Mutational study of a nanobody against the GAE domain of AP-1 complex subunit gamma-like 2

The target is the GAE domain of human AP-1 complex subunit gamma-like 2: APIPDLKVFEREGVQLNLSFIRPPENPALLLITITATNFSEGDVTHFICQAAVPKSLQLQLQAPSGNTVPARGGLPITQLFRILNPNKAPLRLKLRLTYDHFHQSVQEIFEVNNLP

The starting nanobody, numbered sequentially along its chain, is: EVQLVESGGGLVQPGGSLRLSCAASGFTFIYYVMSWVRQAPGKGLEWVATITPNGGTTYYVDSVKGRFTISRDNAKKSLYLQMNSLRAEDTAVYYCARLVNYNSDSSGGSGGYHRGQGTLVTVSS

In silico complex, binder last:
């Protein structure tokens, strides 16, 4: 069965979803895809998602698809995070989101709970 | 090379249904968020729907919610769009899209995506 997605952030019509793939050919690897969507009346611009993991894990971020989600359901932003966990240590992930929305700078820092 | 091949378009009456398909090759399909976008005659591209890599979450533009269903079959490397209750304003060329991965610093350019040639959907009485 596929690993369930997690909605990890919602503010004023802006949402961040995490989806998970464990490739069977590399059991130490976890692929996390963020998807940022915007169903509000204001554009999301200058979107950046930063991530941190404990030293027991290795994290590699690929470049995001973009940094803007237009108002009223524009094309989402996606970004792939690759986590290598060969010793099966507990997964912990901290995210820092920054973006402009409704002419305000938004910064949110949180730890993701219920990682698979 | 990345290839996306759309099919299933055609002429249909208002209120009818069509199912679009997209065959993907040249990349590891299960790693990617996939989207449908469309372009009506004389207009720009409009995002329609997006599905996460494992298929667990779907997103839709408001104008198609409740009428369209995006799905994927990762074993077949295929993306689908079931379109019900079609309206004249749904007339467009529909494209299967995978977002471009920009690893370059400043030279990677604009936000874009790989897409195929598209498949034409015409909704007309």
């Amino acid at each position: 069965a596929p690993i369930p997605d997690l909605k990890v952030f919602e503010r004023e019509g802006v949402q961040l979803n995490l989806s998970f793939i464990r490739p069977p050919e590399n059991p130490a690897l976890l692929l996390i895809t963020i998807t940022a969507t915007n169903f509000s009346e204001g554009d999301v611009t200058h979107f950046i998602c930063q991530a941190a993991v404990p030293k027991s894990l290795q994290l590699q971020l690929q470049a995001p698809s973009g940094n803007t989600v237009p108002a009223r359901g524009g094309l989402p932003i996606t970004q792939l995070f690759r986590i290598l966990n060969p010793n099966k240590a507990p997964l912990r992930l901290k995210l820092r989101l920054t973006y402009d929305h409704f002419h305000q700078s938004v910064q949110e820092i949180f730890e993701v709970n219920n990682l698979p | 090379e990345v290839q996306l091949v759309e099919s299933g378009g055609g002429l249909v009456q208002p209120g009818g249904s069509l199912r679009l398909s997209c065959a993907a090759s040249g990349f590891t399909f299960i790693y990617y968020v996939m989207s449908w976008v469309r372009q009506a005659p004389g207009k720009g591209l409009e995002w329609v729907a997006t599905i996460t890599p494992n298929g667990g979450t779907t997103y839709y533009v408001d104008s198609v919610k409740g009428r369209f269903t995006i799905s994927r079959d990762n074993a077949k490397k295929s993306l689908y769009l079931q379109m019900n209750s079609l309206r004249a304003e749904d007339t467009a060329v529909y494209y299967c899209a995978r977002l471009v991965n920009y690893n370059s610093d400043s030279s990677g350019g604009s936000g874009g995506y790989h897409r195929g040639q598209g498949t034409l959907v015409t909704v007309s009485s």

All structures, and the direction of every change in binding, are computed predictions that no measurement has confirmed.

The first candidate, T57S/V100T, is expected to leave affinity about unchanged. In the binder's CDR2, serine keeps the hydroxyl of T57 and its hydrogen bonds to target D5 and N17, giving up the packing against N17. Position 100 in CDR3 only grazes the target with either side chain. The starting sequence remains the best design so far.

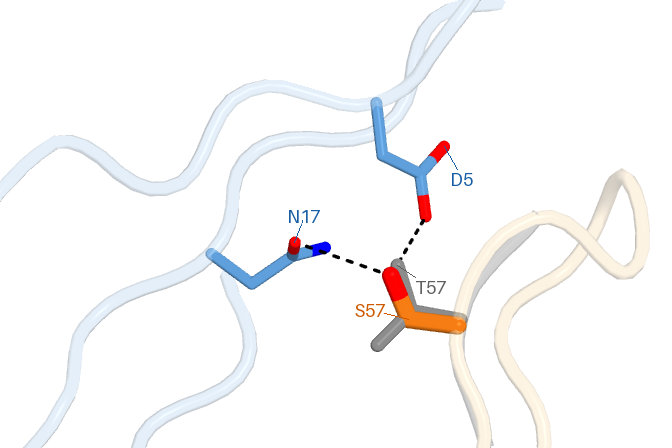
T57S beside target D5 and N17, with the old side chain in gray, the new one in orange and target residues in blue. The close-ups each come from a single predicted structure, whose polar contacts are dashed; the text counts only contacts that most of the models share.

I30E/T52I is expected to be a much weaker binder. Binder position 30 stays marginal to the interface, while I52 packs against target D5 and S19 where threonine had hydrogen-bonded to D5. Binder N54 and the T57 backbone also lose their bonds to D5, suggesting that nonpolar contact is a poor substitute for the polar network around this aspartate.

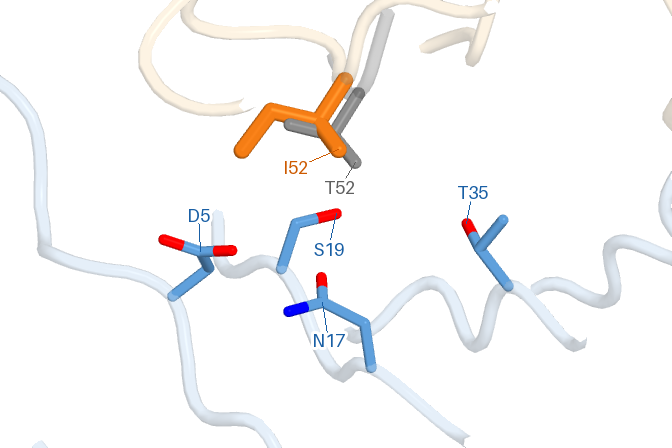
T52I with target D5, N17, S19 and T35.

With T52R/N54K/Y59Q, the modelled interface deteriorates. The nanobody docks differently: R52 bonds to the backbone of target A71, K54 finds no lasting partner, and Q59 lacks the tyrosine's packing on target T35, T37 and F39. Positive charges might seem to suit target D5, but neither long side chain engages it.

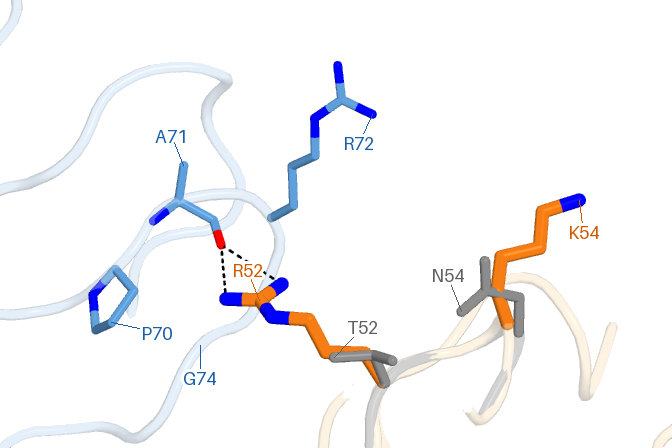
T52R and N54K near target P70, A71, R72 and G74, with the old binder laid onto the new pose.

T50M/N101F/Y102W is expected to reduce affinity sharply. Beforehand, binder T50 rests on target P76, N101 hydrogen-bonds to target Q62, and Y102 skims target A63 to S65. All three side chains grow, but the mutant cannot be placed reliably, so no contact explains the loss.

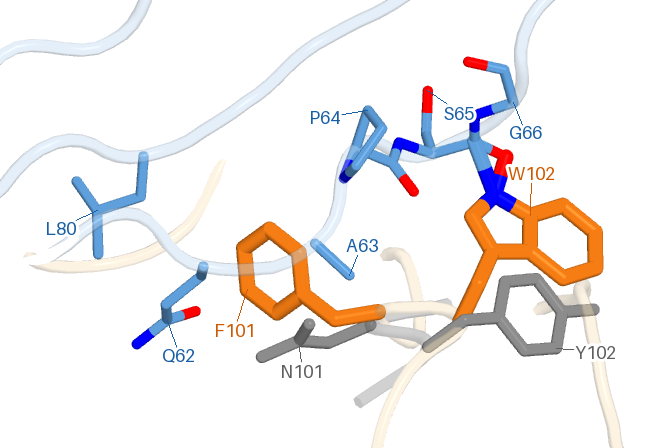
Y102W and N101F with target Q62 to G66 and L80.

T50F/N54L/T57Q is expected to hurt badly. It replaces the CDR2 residues that pack on target P76 and hydrogen-bond to target I3, D5 and N17. No dependable binding mode emerges, and the three effects cannot be separated.

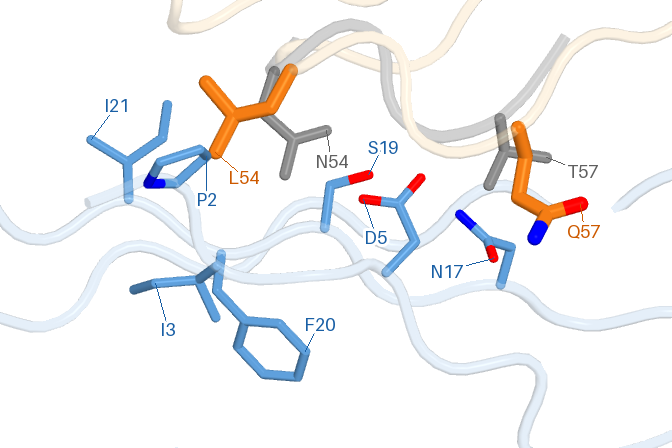
T57Q and N54L among target I3, D5, N17 and I21.

For T52I/N54G/N101F, the expectation is a far weaker binder. The mutations remove side chains that bond to target D5, the I3 backbone and Q62. Losing these polar links is a plausible cause, although the new complex is too uncertain to show it.

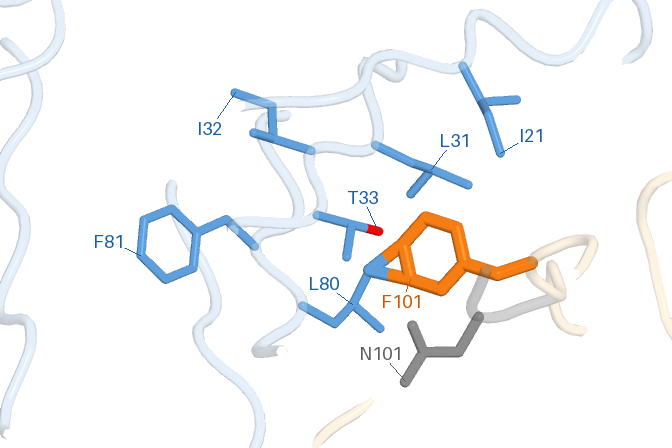
N101F near target I21, L31, T33 and L80, with the old binder superimposed on the new pose.

T57S/N101Y is expected to neither help nor hurt appreciably. Binder S57 again keeps the bonds to target D5 and N17. Y101 trades the hydrogen bond to target Q62 for packing across target A63, P64 and T78 to L80, yet the broader contact brings no net advantage. The starting design is retained.

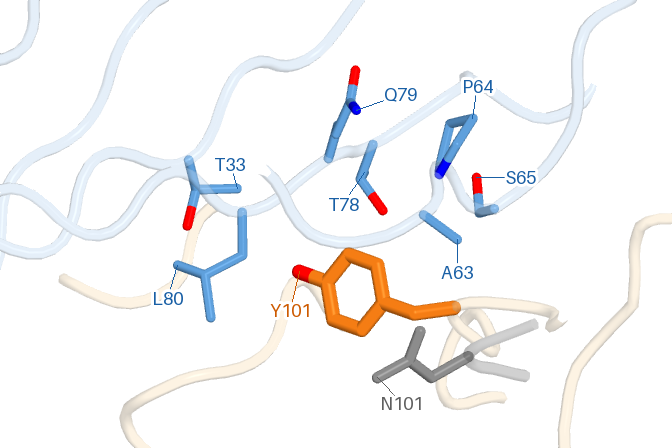
N101Y with target A63, P64, T78, Q79 and L80.

Y31E/V100T is expected to enhance affinity. In the binder's CDR1, Y31 had lain against target P23 and L31, whereas E31 packs on target L80 and forms a salt bridge with target R82. Binder I30 and N54 also settle against target I21, and T100 remains peripheral. Since V100T appeared earlier in a neutral pair, the charge pairing is the likelier cause, though Y31E is not tested alone. Both mutations are carried forward in the best design so far.

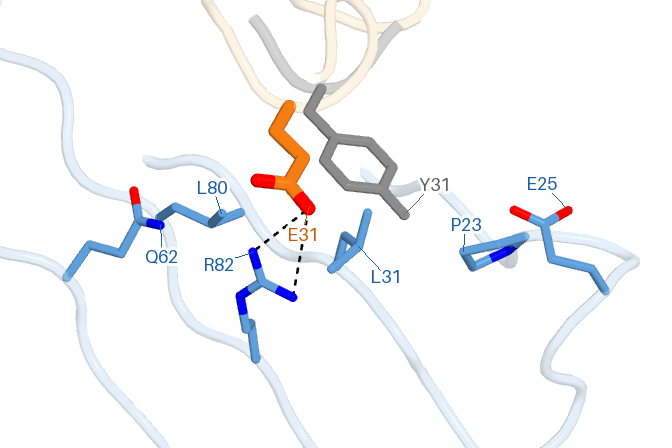
Y31E with target P23, L31, L80 and R82.

Adding T52Q/T57L is expected to reduce affinity greatly. Both binder threonines had hydrogen-bonded to target D5, and T57 to target N17 as well. The mutant has no well-defined placement, but glutamine may be too long for this site, and a leucine side chain cannot form hydrogen bonds.

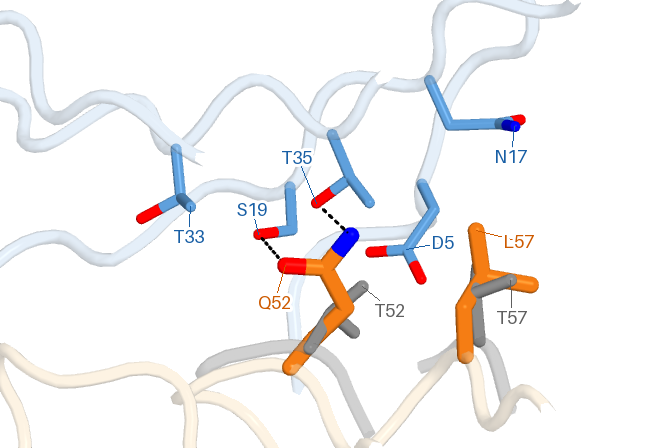
T52Q and T57L with target D5, N17 and S19.

G56R/T57Y is expected to make a much weaker binder. Binder G56 sits at the fringe of target D5, beside the bonds made by T57. Arginine and tyrosine may overcrowd this part of CDR2, although there is no trustworthy model of their contacts.

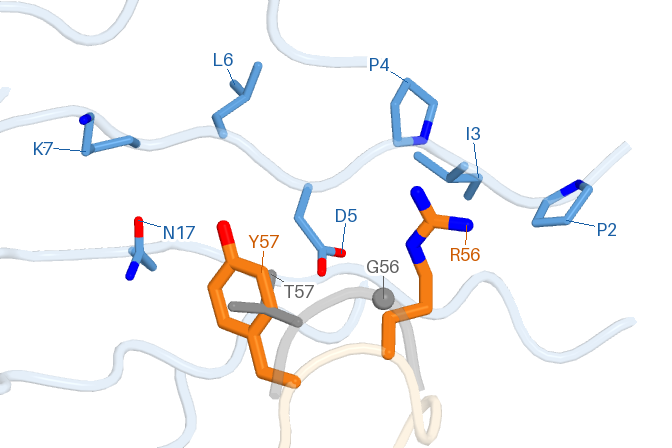
T57Y and G56R alongside target P2 to K7 and N17.

Under N101W/Y102Q, the modelled interface deteriorates markedly. In the best design so far, binder Y102 makes a backbone hydrogen bond with target P64 and lies along target S65 to N67. Q102 holds none of this, and binder T52 also loses its bond to target D5. W101 extends its position's packing from target A63 to P64, apparently too little to compensate.

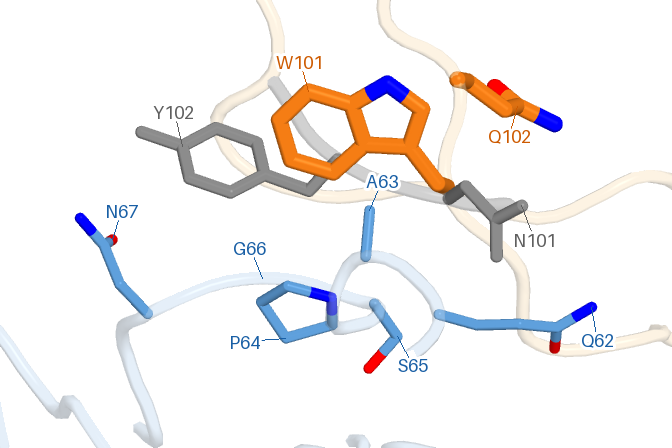
N101W and Y102Q along target Q62 to N67.

N101P/N103S/G108S is expected to help. Binder P101 only brushes target Q62 to S65, where asparagine had packed on A63, and positions 103 and 108 have no persistent contact before or after. Binder L99 gains packing on target T78. The contacts explain little here, though proline may stiffen CDR3 in a useful shape. All three mutations join the best design so far.

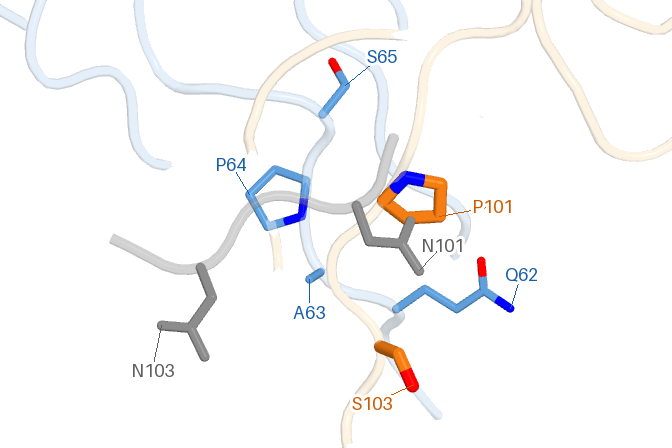
N101P and N103S with target Q62 to S65.

I30Y/V33Y/T52S is expected to hurt severely. Binder I30 and V33 had packed on target I21 and T78, respectively, and tyrosines may not fit there. Serine could in principle keep the bond from binder position 52 to target D5, but the docking is too uncertain to tell.

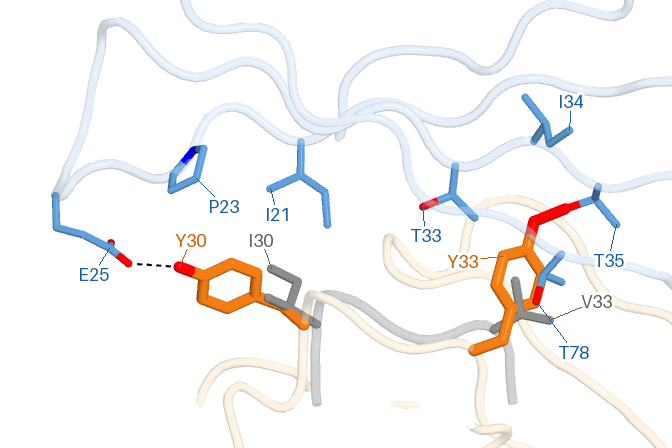
V33Y and I30Y with target I21, P23, T33 and T78.

T57H/T100S is expected to reduce affinity. Binder H57 retains the backbone bond to target D5 but loses the side-chain bonds to D5 and N17, and binder T52 lets go of D5 too. S100 is as peripheral as T100. The imidazole ring seems unable to stand in for a small hydroxyl-bearing side chain.

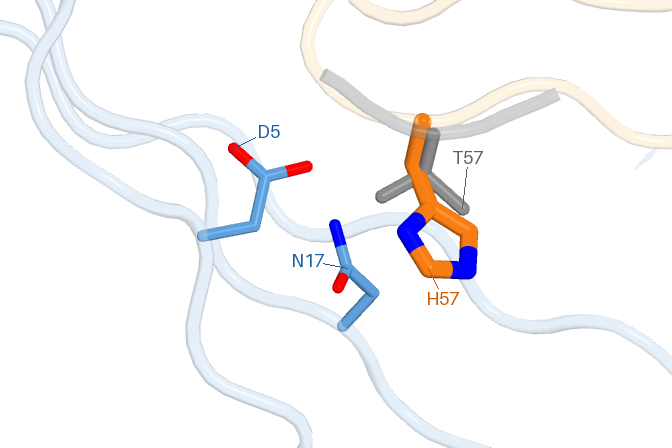
T57H beside target D5 and N17.

With T57S/T100G/P101Y, the modelled interface deteriorates substantially. Binder S57 keeps its hydrogen bonds and Y101 packs on target T78 to L80, but binder L99 loses its packing on target P76 and T78. Because S57 and Y101 were tolerated together earlier, one inference is that adding glycine while removing proline leaves CDR3 too flexible.

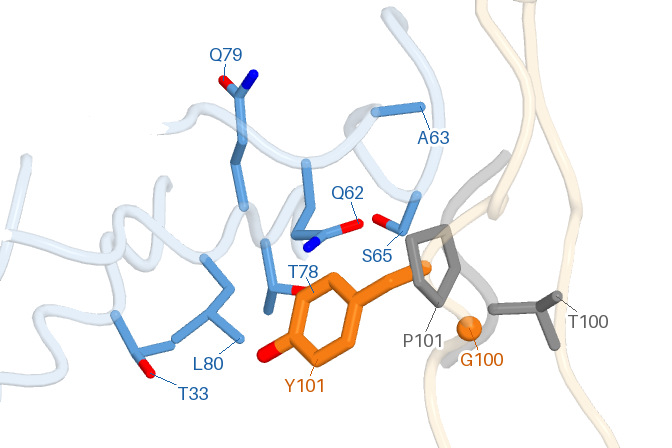
P101Y and T100G with target Q62, A63, S65 and T78 to L80.

A far weaker binder is expected from T50F/P53Q/G56K. Each new side chain gains contact: F50 spreads from target P76 to L75 and T78, Q53 hydrogen-bonds to target S19 and T33, and K56 lies against target P2, P4 and D5. Meanwhile, binder W47 loses target F39 and G73, and T52 loses its bond to D5. The added bulk appears to displace more valuable interactions.

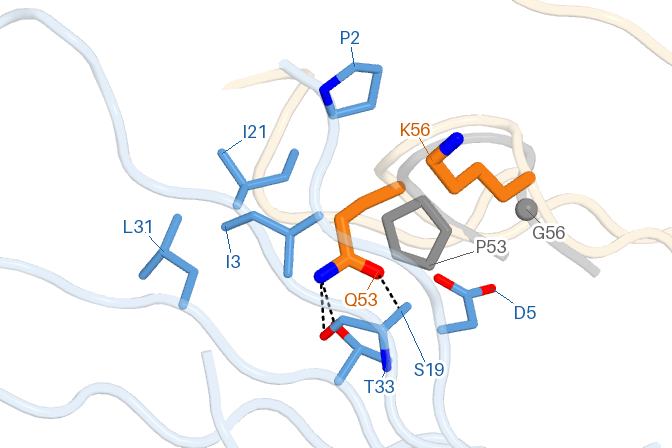
P53Q and G56K with target P2, D5, S19, I21 and T33.

T50E/T57N is expected to reduce affinity steeply. It puts a charge where binder T50 met the nonpolar ring of target P76, and removes the hydroxyl that served target D5 and N17. Either change could be responsible, and no reliable complex is available to distinguish them.

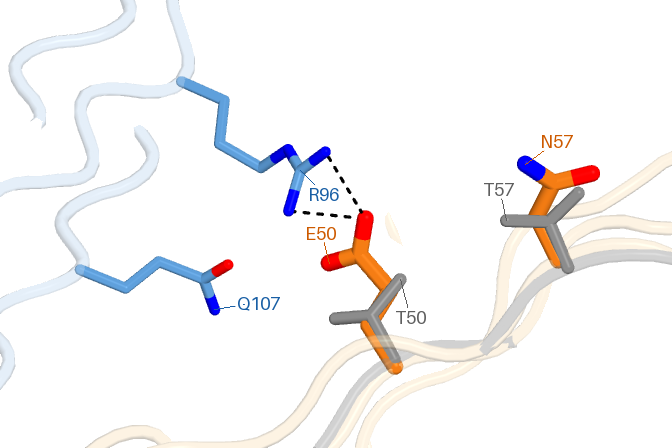
T50E and T57N with target R96 and Q107, with the old binder overlaid on the new pose.

N54L/Y113V is expected to be a stronger binder. Binder L54 exchanges hydrogen bonds to target D5 and the I3 backbone for packing on target I21, a natural hydrophobic partner. V113 keeps only a glancing contact with target L75, where tyrosine had packed, while binder P101 and Y102 gain packing on target A63 and P64. Neither mutation is isolated, but the earlier loss with T50F/N54L/T57Q now seems more likely to stem from positions 50 and 57. Both mutations are kept.

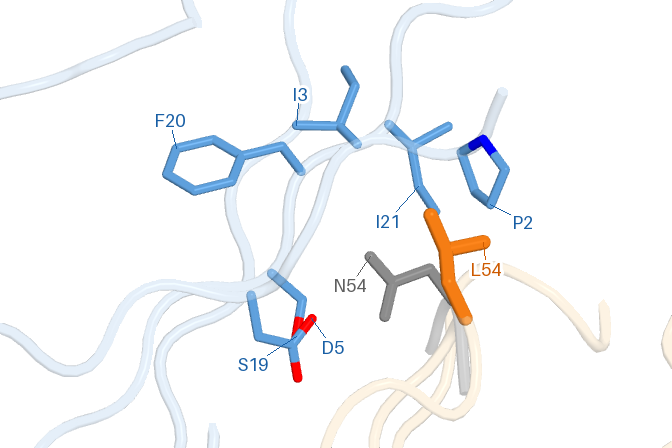
N54L with target I3, D5, S19 and I21.

The best design overall carries Y31E/N54L/V100T/N101P/N103S/G108S/Y113V. Its interface is modelled with confidence, and it is expected to be a much stronger binder than the starting nanobody.

Its sequence is: EVQLVESGGGLVQPGGSLRLSCAASGFTFIEYVMSWVRQAPGKGLEWVATITPLGGTTYYVDSVKGRFTISRDNAKKSLYLQMNSLRAEDTAVYYCARLTPYSSDSSSGSGGVHRGQGTLVTVSS

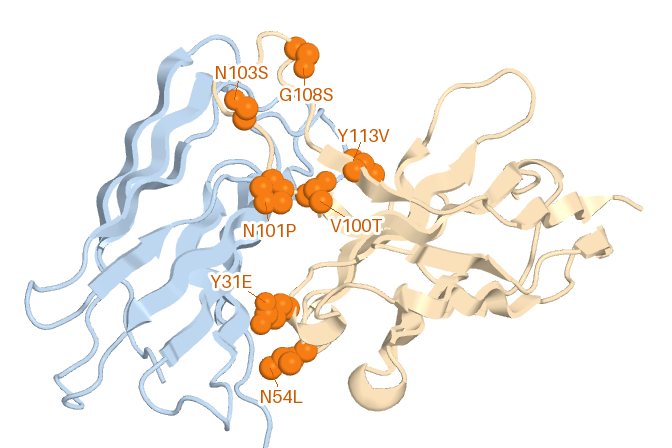
The whole final complex, with the target in pale blue, the binder in pale orange and side chains that differ from the start as orange spheres.

Taken together, the predictions favor a binder that meets target D5 and N17 with small hydroxyl-bearing residues: threonine at position 52 and threonine or serine at 57. Around this polar centre they favor close packing, with binder W47 on target F39 and G73 to L75, Y59 on target T35, T37 and F39, and P53 on target S19 and T33. Binder V33, V37, T50 and L99 between them cover target L75, P76 and T78. In CDR3, binder Y102 follows the target loop from P64 to G66, supported by backbone hydrogen bonds from Y102 and G112.

The predicted gains come from combinations that include glutamate at binder position 31, leucine at 54 and proline at 101. The individual contributions remain inferred, and in the final model E31 packs on target L31 without its earlier salt bridge to target R82. The predictions disfavor candidates with larger or charged side chains at binder positions 50, 52, 56 and 57, and those that replace Y102, although these changes always come with others. Above all, they favor preserving the existing hydroxyl network and packing over adding bulk to gain contact.